The target is a bacterial CENP-V/GFA domain-containing protein.

Target sequence: MTLKGSCACGEVSYQITDPLKLVGNCHCSICRKTHGAAYVTWGIIAPGQFRWVTGEDAVVHRESSPGRTRCFCGKCGSPLASAHEGKVGEIVVGTLDDHPGSGPGEHIFVASKAPWHEITDNLPQHPEWPPGFTP

Starting nanobody, numbered sequentially along the chain: EVQLVESGGGLVQPGGSLRLSCAASGFIFEGYSMSWVRQAPGKGLEWVSYIRYNGGSTNYADSVKGRFTISRDNSKNTLYLQMNSLRAEDTASYYCARLWAWGVYVDVWGQGTLVTVSS

The two are predicted to dock like this:
């Protein structure tokens, strides 16, 4: 199974092997501001699922904290992914060209939710990060 | 090479205390959220505690809340678990775990350190 994604101008494309590990909505203020949106839908992947297919040299990497970077198209500004020490761990689901197989399963950083936005689904809501991992 | 090495386990009486350490190497420690996970003999894995990569948020399983304290020293690349008021049911191998994206996935495990709580 391979999922493909691209930026708005088509310069940058990527692929994901195997299904996404989780899909969720992040309401943190940095996500809202960097995407100009009420929240961002992220697809979580394991290390090694991701590769750039075309336009990798046009990708801009902006460090947001030590070892954490946001990746966006340098030509059109589309935010595409987030990486940990150069390994992509999250992709912006809105940039997928293929259906990810499932929609968001949860909301995170709801403590930072935009005050003008109302969450109307019944998905779990976490004030910050989810409380751990499933073994 | 990415490594997590736990230490500080041992035999302790009920009501006693231990401090576990996890030495991290081969990666940017301060960039990763971390957890302690334990496995009692013959049982599955049980998440114990979580600490955010910047140290700003912690969380605990109900079974250890109020007794255990997770902390980290990013200048020493070390994760800690202070365990107080130990009980027989805390007997387990304790693993240091590096969390991948959103904490949904452990991508690096330590080898574990055994804690035995017994009279």
């Amino acid at each position: 199974m391979t999922l493909k994604g691209s930026c708005a101008c088509g310069e940058v494309s990527y692929q994901i092997t195997d299904p996404l590990k989780l899909v969720g909505n992040c309401h943190c203020s940095i996500c809202r501001k960097t995407h100009g949106a009420a929240y961002v839908t992220w697809g979580i992947i394991a290390p090694g699922q991701f590769r750039w297919v075309t336009g990798e040299d046009a990708v801009v990497h902006r460090e947001s904290s030590p070892g954490r970077t946001r990746c966006f198209c340098g030509k059109c500004g589309s935010p595409l992914a987030s990486a940990h020490e150069g390994k992509v761990g999250e992709i912006v689901v809105g940039t997928l060209d293929d259906h990810p197989g499932s929609g968001p399963g949860e909301h995170i950083f709801v403590a930072s939710k935009a005050p003008w936005h109302e969450i109307t689904d019944n998905l779990p809501q976490h004030p910050e990060w989810p409380p751990g991992f499933t073994p | 090479e990415v490594q997590l090495v736990e230490s500080g386990g041992g035999l302790v009486q009920p009501g006693g205390s231990l401090r576990l350490s996890c030495a991290a190497s081969g990666f940017i420690f301060e960039g990763y959220s971390m957890s302690w996970v334990r496995q009692a003999p013959g049982k599955g894995l049980e998440w114990v505690s979580y600490i955010r990569y910047n140290g700003g948020s912690t969380n605990y399983a109900d079974s250890v809340k109020g007794r255990f304290t997770i902390s980290r020293d990013n200048s020493k690349n070390t994760l800690y678990l202070q365990m107080n008021s130990l009980r027989a049911e805390d007997t387990a191998s304790y693993y240091c775990a590096r969390l991948w994206a959103w904490g949904v996935y452990v991508d690096v495990w330590g080898q574990g350190t055994l804690v035995t709580v017994s009279s």

All structures and binding effects here are computed predictions, not measurements.

## Mutant 1: G31N

Is G31N predicted to bind more strongly or more weakly than the starting design?

Result: More weakly. G31 in the binder's CDR1 makes a backbone hydrogen bond to target R68. Asparagine loses it and only grazes target P66, G67 and E85, suggesting that it is too large to sit closely here.

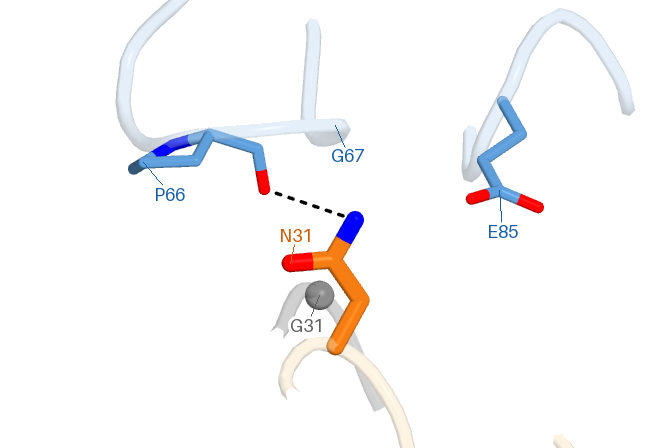
G31N near target P66, G67 and E85, with the old side chain gray, the new one orange and target residues blue. Dashes in these pictures mark polar contacts in a single prediction; some don't hold up in repeat predictions, and the text doesn't count them.

## Mutant 2: V106F

Is V106F expected to enhance or reduce affinity?

Result: Neither. V106 in CDR3 rests against target F133, whereas phenylalanine finds no stable partner. Binder D107 gains contact with target P47, possibly compensating. The starting design remains the current lead.

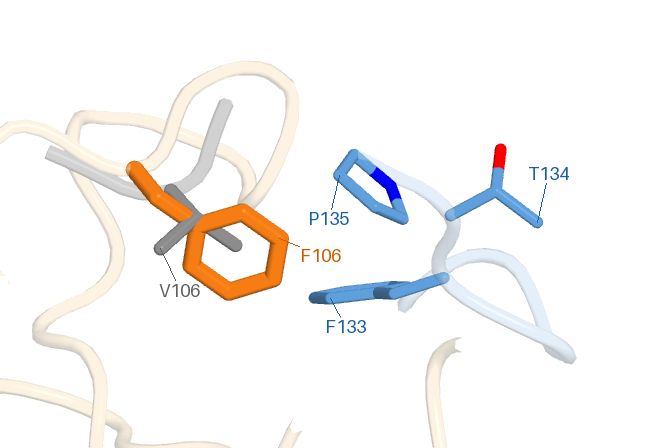
V106F with target F133, T134 and P135.

## Mutant 3: Y105S/D107S

Does Y105S/D107S strengthen or weaken the predicted association?

Result: It weakens it greatly, leaving no reliable binding pose. In CDR3, Y105 covers target A46 and P47, while D107 only brushes that proline. A small, polar serine may leave this nonpolar patch uncovered, but either mutation could be responsible.

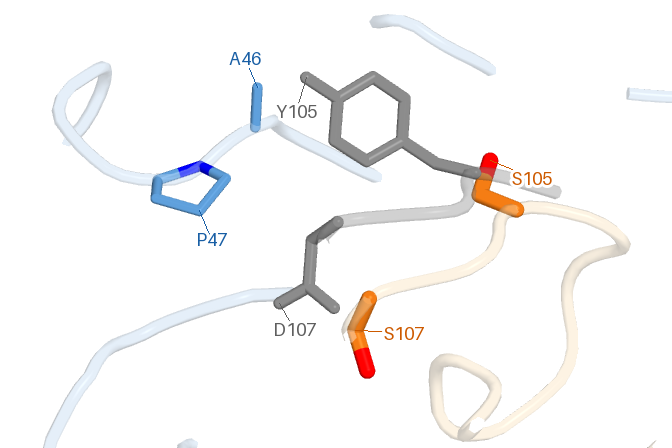
Y105S/D107S with target A46 and P47.

## Mutant 4: W100L

Is W100L a gain, a loss or neutral for predicted binding?

Result: A large loss, with no dependable pose. W100 in CDR3 hydrogen-bonds to the backbone of target I45 and lies against target A46, P47, H84, K87 and G89. Leucine has neither the broad ring nor its NH donor, so hydrophobicity alone seems insufficient.

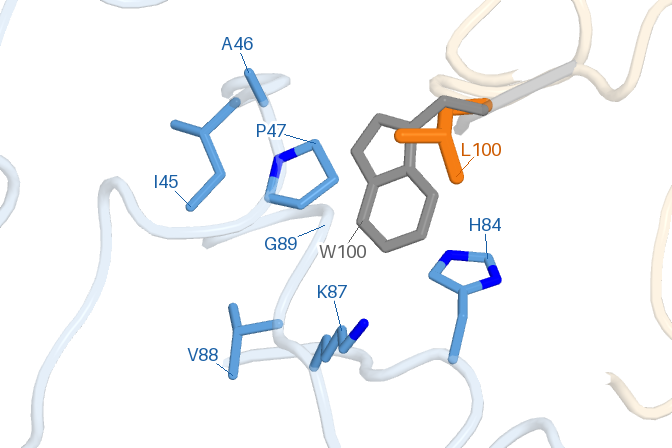
W100L laid onto the earlier design's pose, with target I45, A46, P47, H84, K87 and G89.

## Mutant 5: Y53F

Is Y53F predicted to be a stronger or weaker binder than the current lead?

Result: About on par. Y53 in CDR2 skims target S65 and R68, and phenylalanine settles against that arginine. The hydroxyl appears dispensable, but the lead stays unchanged.

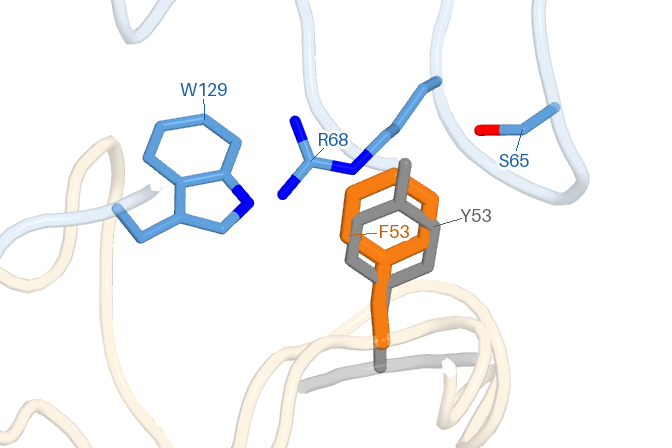
Y53F with target S65, R68 and W129.

## Mutant 6: W102H

Is W102H expected to raise or lower affinity?

Result: It is expected to lower it sharply, and no convincing pose emerges. W102 in CDR3 nestles among target L22, G24, W42, I44, E90, I108 and W129. The smaller, more polar histidine probably cannot fill this mostly hydrophobic pocket.

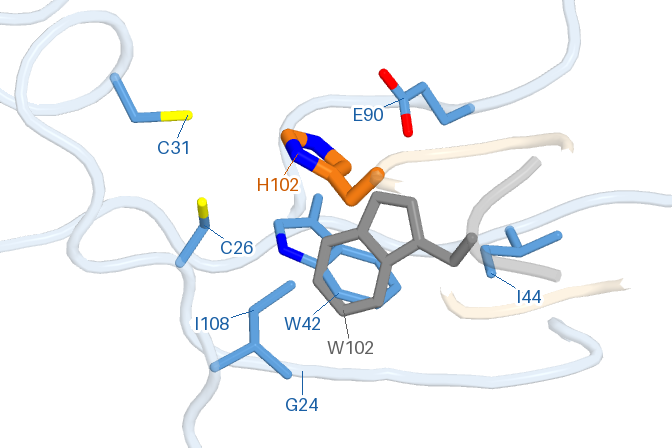
W102H with target G24, W42, I44, E90 and I108.

## Mutant 7: E30R/A101G

Does E30R/A101G weaken or strengthen the modelled association?

Result: It does neither, and the lead stands. Binder position 30 touches target P66 with either charge. Removing the methyl of A101 in CDR3 trades packing against target G89 and E90 for glancing contact with target I44 and E90. Both changes seem tolerated, unless their effects cancel.

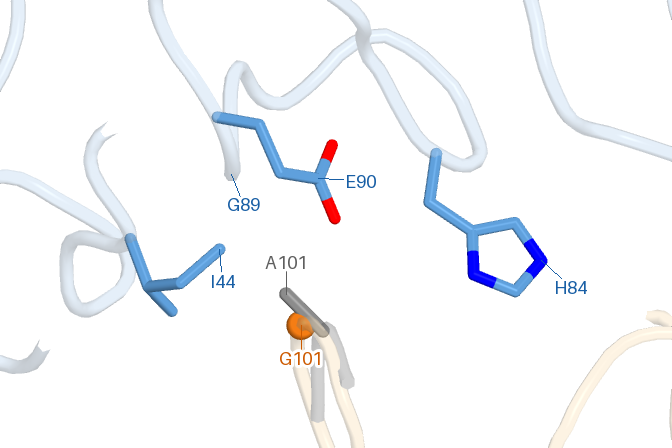
A101G with target I44, G89 and E90.

## Mutant 8: Y50Q

Does Y50Q count as a predicted gain, loss or neutral change?

Result: A gain, making this the current lead. Y50 in CDR2 leans on target W129, whereas glutamine hydrogen-bonds to the backbone of target P130 and G132. Binder R52 also gains a bond to that proline's backbone while losing target F109. This loop's exposed backbone seems better served by an amide than by a ring.

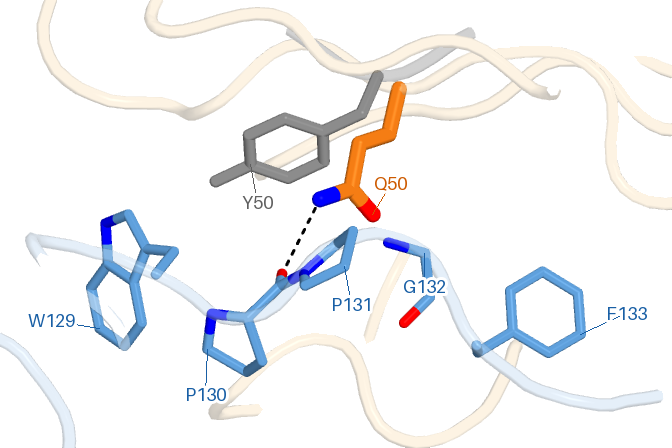
Y50Q with target W129, P130 and G132.

## Mutant 9: N59W/V104F

Should N59W/V104F bind more strongly or more weakly than the current lead?

Result: More weakly, the prediction says. Replacing a faint contact with target P130, W59 in CDR2 packs against target P131. F104 in CDR3 keeps valine's contact with target L22 and adds target E106 and P130. Binder S57 gains a hydrogen bond to target E128, while framework V37 loses target F133. These mostly added contacts do not explain the decline.

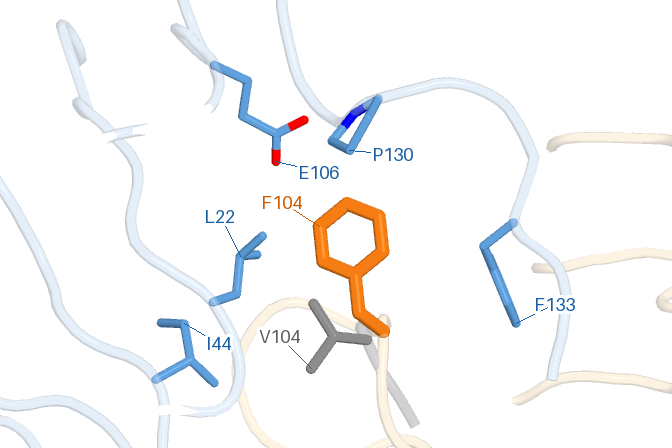
V104F with target L22, E106 and P130.

## Mutant 10: W102V/V104Y

Is W102V/V104Y expected to be affinity-enhancing or affinity-reducing?

Result: Strongly reducing, with no trustworthy pose. Valine probably leaves much of the pocket around binder W102 empty, consistent with W102H. Tyrosine also adds bulk where binder V104 met target L22, so both may contribute.

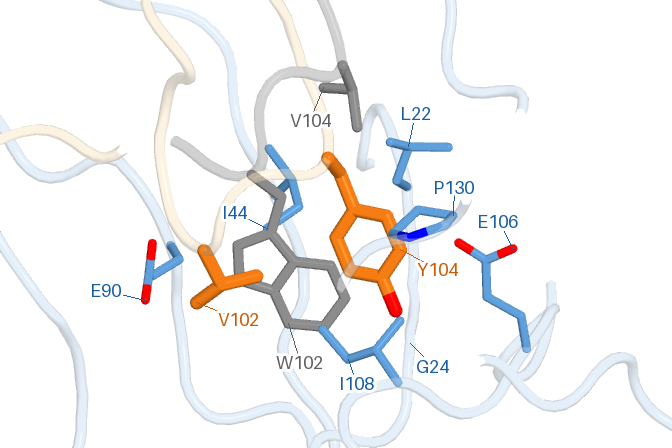
W102V/V104Y with target L22, I44, E90 and I108.

## Mutant 11: G31A/R52S

Does G31A/R52S strengthen or weaken the predicted association?

Result: It strengthens it, and both mutations are carried forward. Binder A31 keeps the backbone bond to target R68 and adds packing against target G67, as does binder I28. In CDR2, serine gives up arginine's bond to target P130 and only grazes target W129. However, binder S57 now hydrogen-bonds to target E128, and framework W47 reaches target P131. The shorter side chain may let its neighbors approach, though the credit cannot be divided.

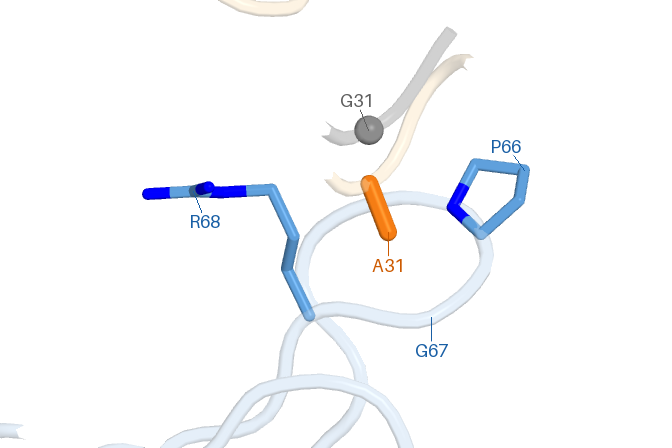
G31A with target P66, G67 and R68.

## Mutant 12: E30R/A31G

Is E30R/A31G a gain, a loss or neutral for modelled binding?

Result: A loss. Binder R30 still touches target P66, but G31 loses alanine's contacts with target G67 and R68. Binder I28 and Y53 also let go of those two residues, respectively. Since E30R appeared tolerated in mutant 7, the missing methyl is the likelier cause.

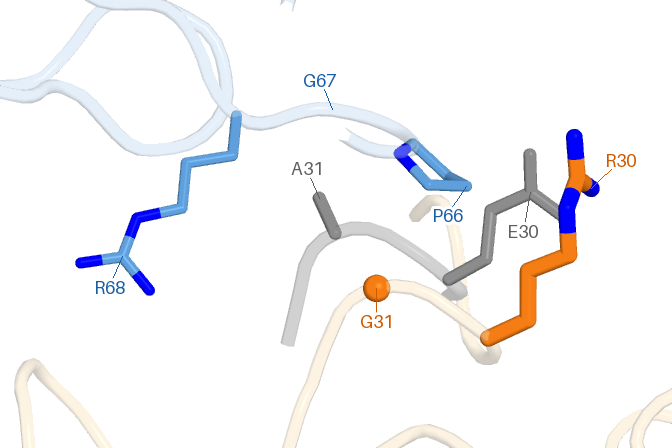
E30R/A31G with target P66, G67 and R68.

## Mutant 13: A31L/D107S

Is A31L/D107S predicted to be a stronger or weaker binder than the current lead?

Result: Much weaker. Binder L31 still meets target G67 but loses the backbone bond to target R68, and binder I28 and E30 lose target P66. Leucine may push CDR1 away, echoing G31N. Binder position 107 has no lasting target contact either way, yet D107S also appeared in mutant 3 and could matter indirectly.

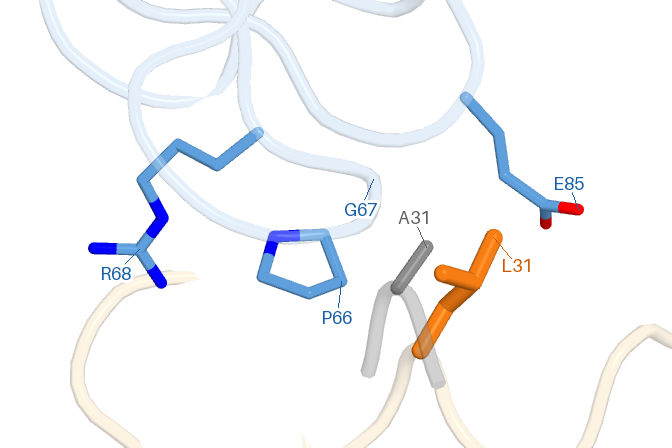
A31L with target P66, G67 and R68.

## Mutant 14: S33H/Y105L

Is S33H/Y105L expected to enhance or reduce affinity?

Result: It is expected to enhance it, and becomes the current lead. In CDR1, H33 reaches target W129, where serine made no steady contact. In CDR3, leucine keeps tyrosine's contact with target A46 but gives up target K21 and P47. Ring packing by histidine may drive the improvement, although neither mutation is tested alone.

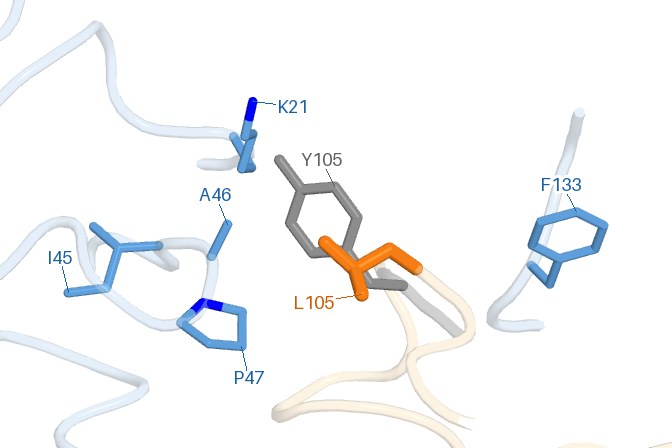
Y105L with target K21, A46 and P47.

## Mutant 15: G56K/L105M

Does G56K/L105M weaken or strengthen the computed association?

Result: Neither, so the lead is kept. Like glycine, K56 in CDR2 only skims target E128, despite its complementary charge. Binder M105 meets target A46 as leucine does, suggesting that either nonpolar chain serves.

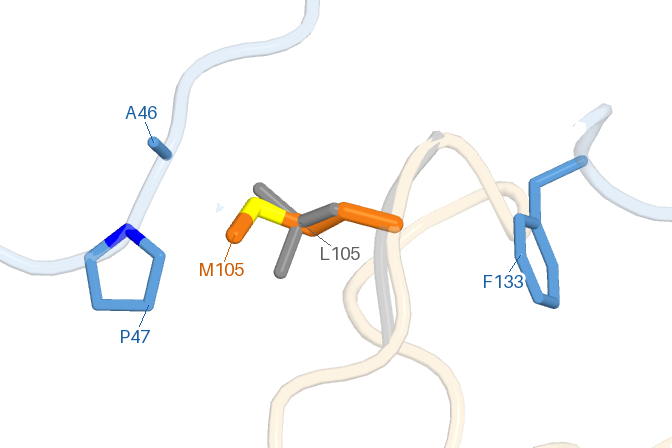
L105M with target A46, P47 and F133.

## Mutant 16: H33L/W100L

Is H33L/W100L a predicted gain, loss or neutral change?

Result: A large loss, with no credible pose. It removes the binder rings that meet target W129 and bond to target I45. W100L is very damaging alone, so little can be learned about H33L.

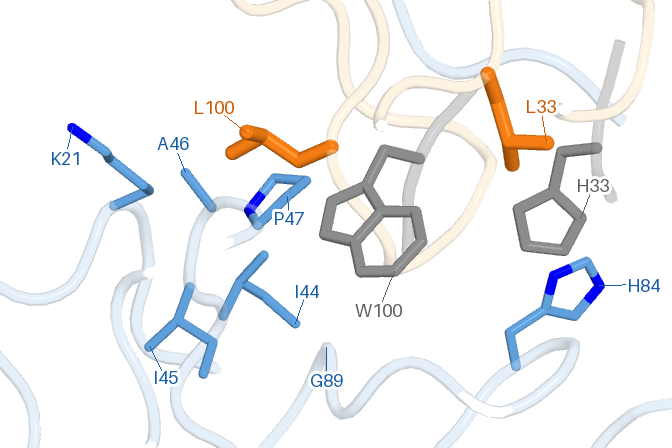
H33L/W100L with target I45, A46, P47, H84 and G89.

## Mutant 17: G56S/R98V

Is G56S/R98V predicted to bind more strongly or more weakly than the current lead?

Result: Far more weakly, without a reliable pose. Binder G56 and R98 only brush target E128 and E85, respectively, so direct contacts explain little. Since position 56 accepted lysine, R98V is the likelier cause, perhaps by removing support at the base of CDR3.

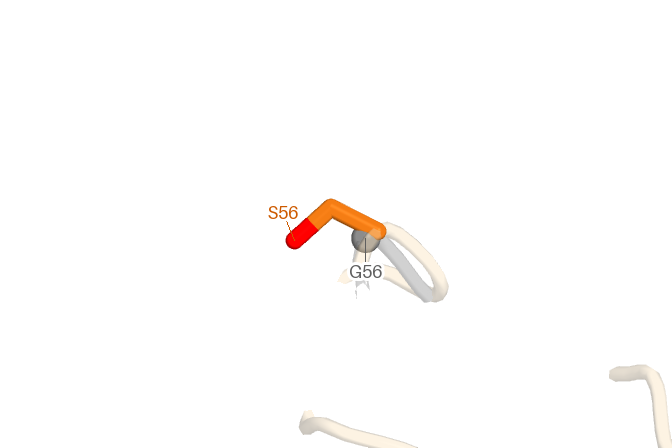
G56S laid onto the earlier design's pose, with no target residue close enough to draw.

## What the predictions favor

The best design is mutant 14, carrying G31A/S33H/Y50Q/R52S/Y105L. It has a confidently modelled interface and is predicted to bind far better than the start.

Final sequence: EVQLVESGGGLVQPGGSLRLSCAASGFIFEAYHMSWVRQAPGKGLEWVSQISYNGGSTNYADSVKGRFTISRDNSKNTLYLQMNSLRAEDTASYYCARLWAWGVLVDVWGQGTLVTVSS

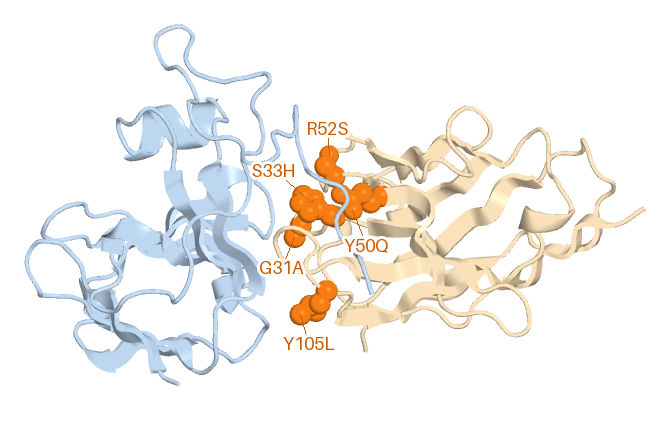
The final complex, with the target pale blue, the binder pale orange and side chains that differ from the start as orange spheres.

The predictions favor two tryptophan anchors in CDR3: W100, bonded to the backbone of target I45, and W102, filling the pocket around target W42, I44 and I108. Nearby, leucine or methionine at binder position 105 covers target A46.

In CDR1, alanine at 31 appears to fit best against target G67 and R68, while binder I28 and Y32 hold target E85. Along the target loop from E128 to F133, the predictions favor a hydrogen-bonding glutamine at binder position 50. They also favor serine at 52 and histidine at 33, though each is supported only as part of a pair.

The changes to avoid are smaller replacements for either anchor and anything bulkier than alanine at binder position 31. N59W/V104F and the pairs containing Y105S, D107S or R98V are also disfavored, even though D107 and R98 hardly meet the target.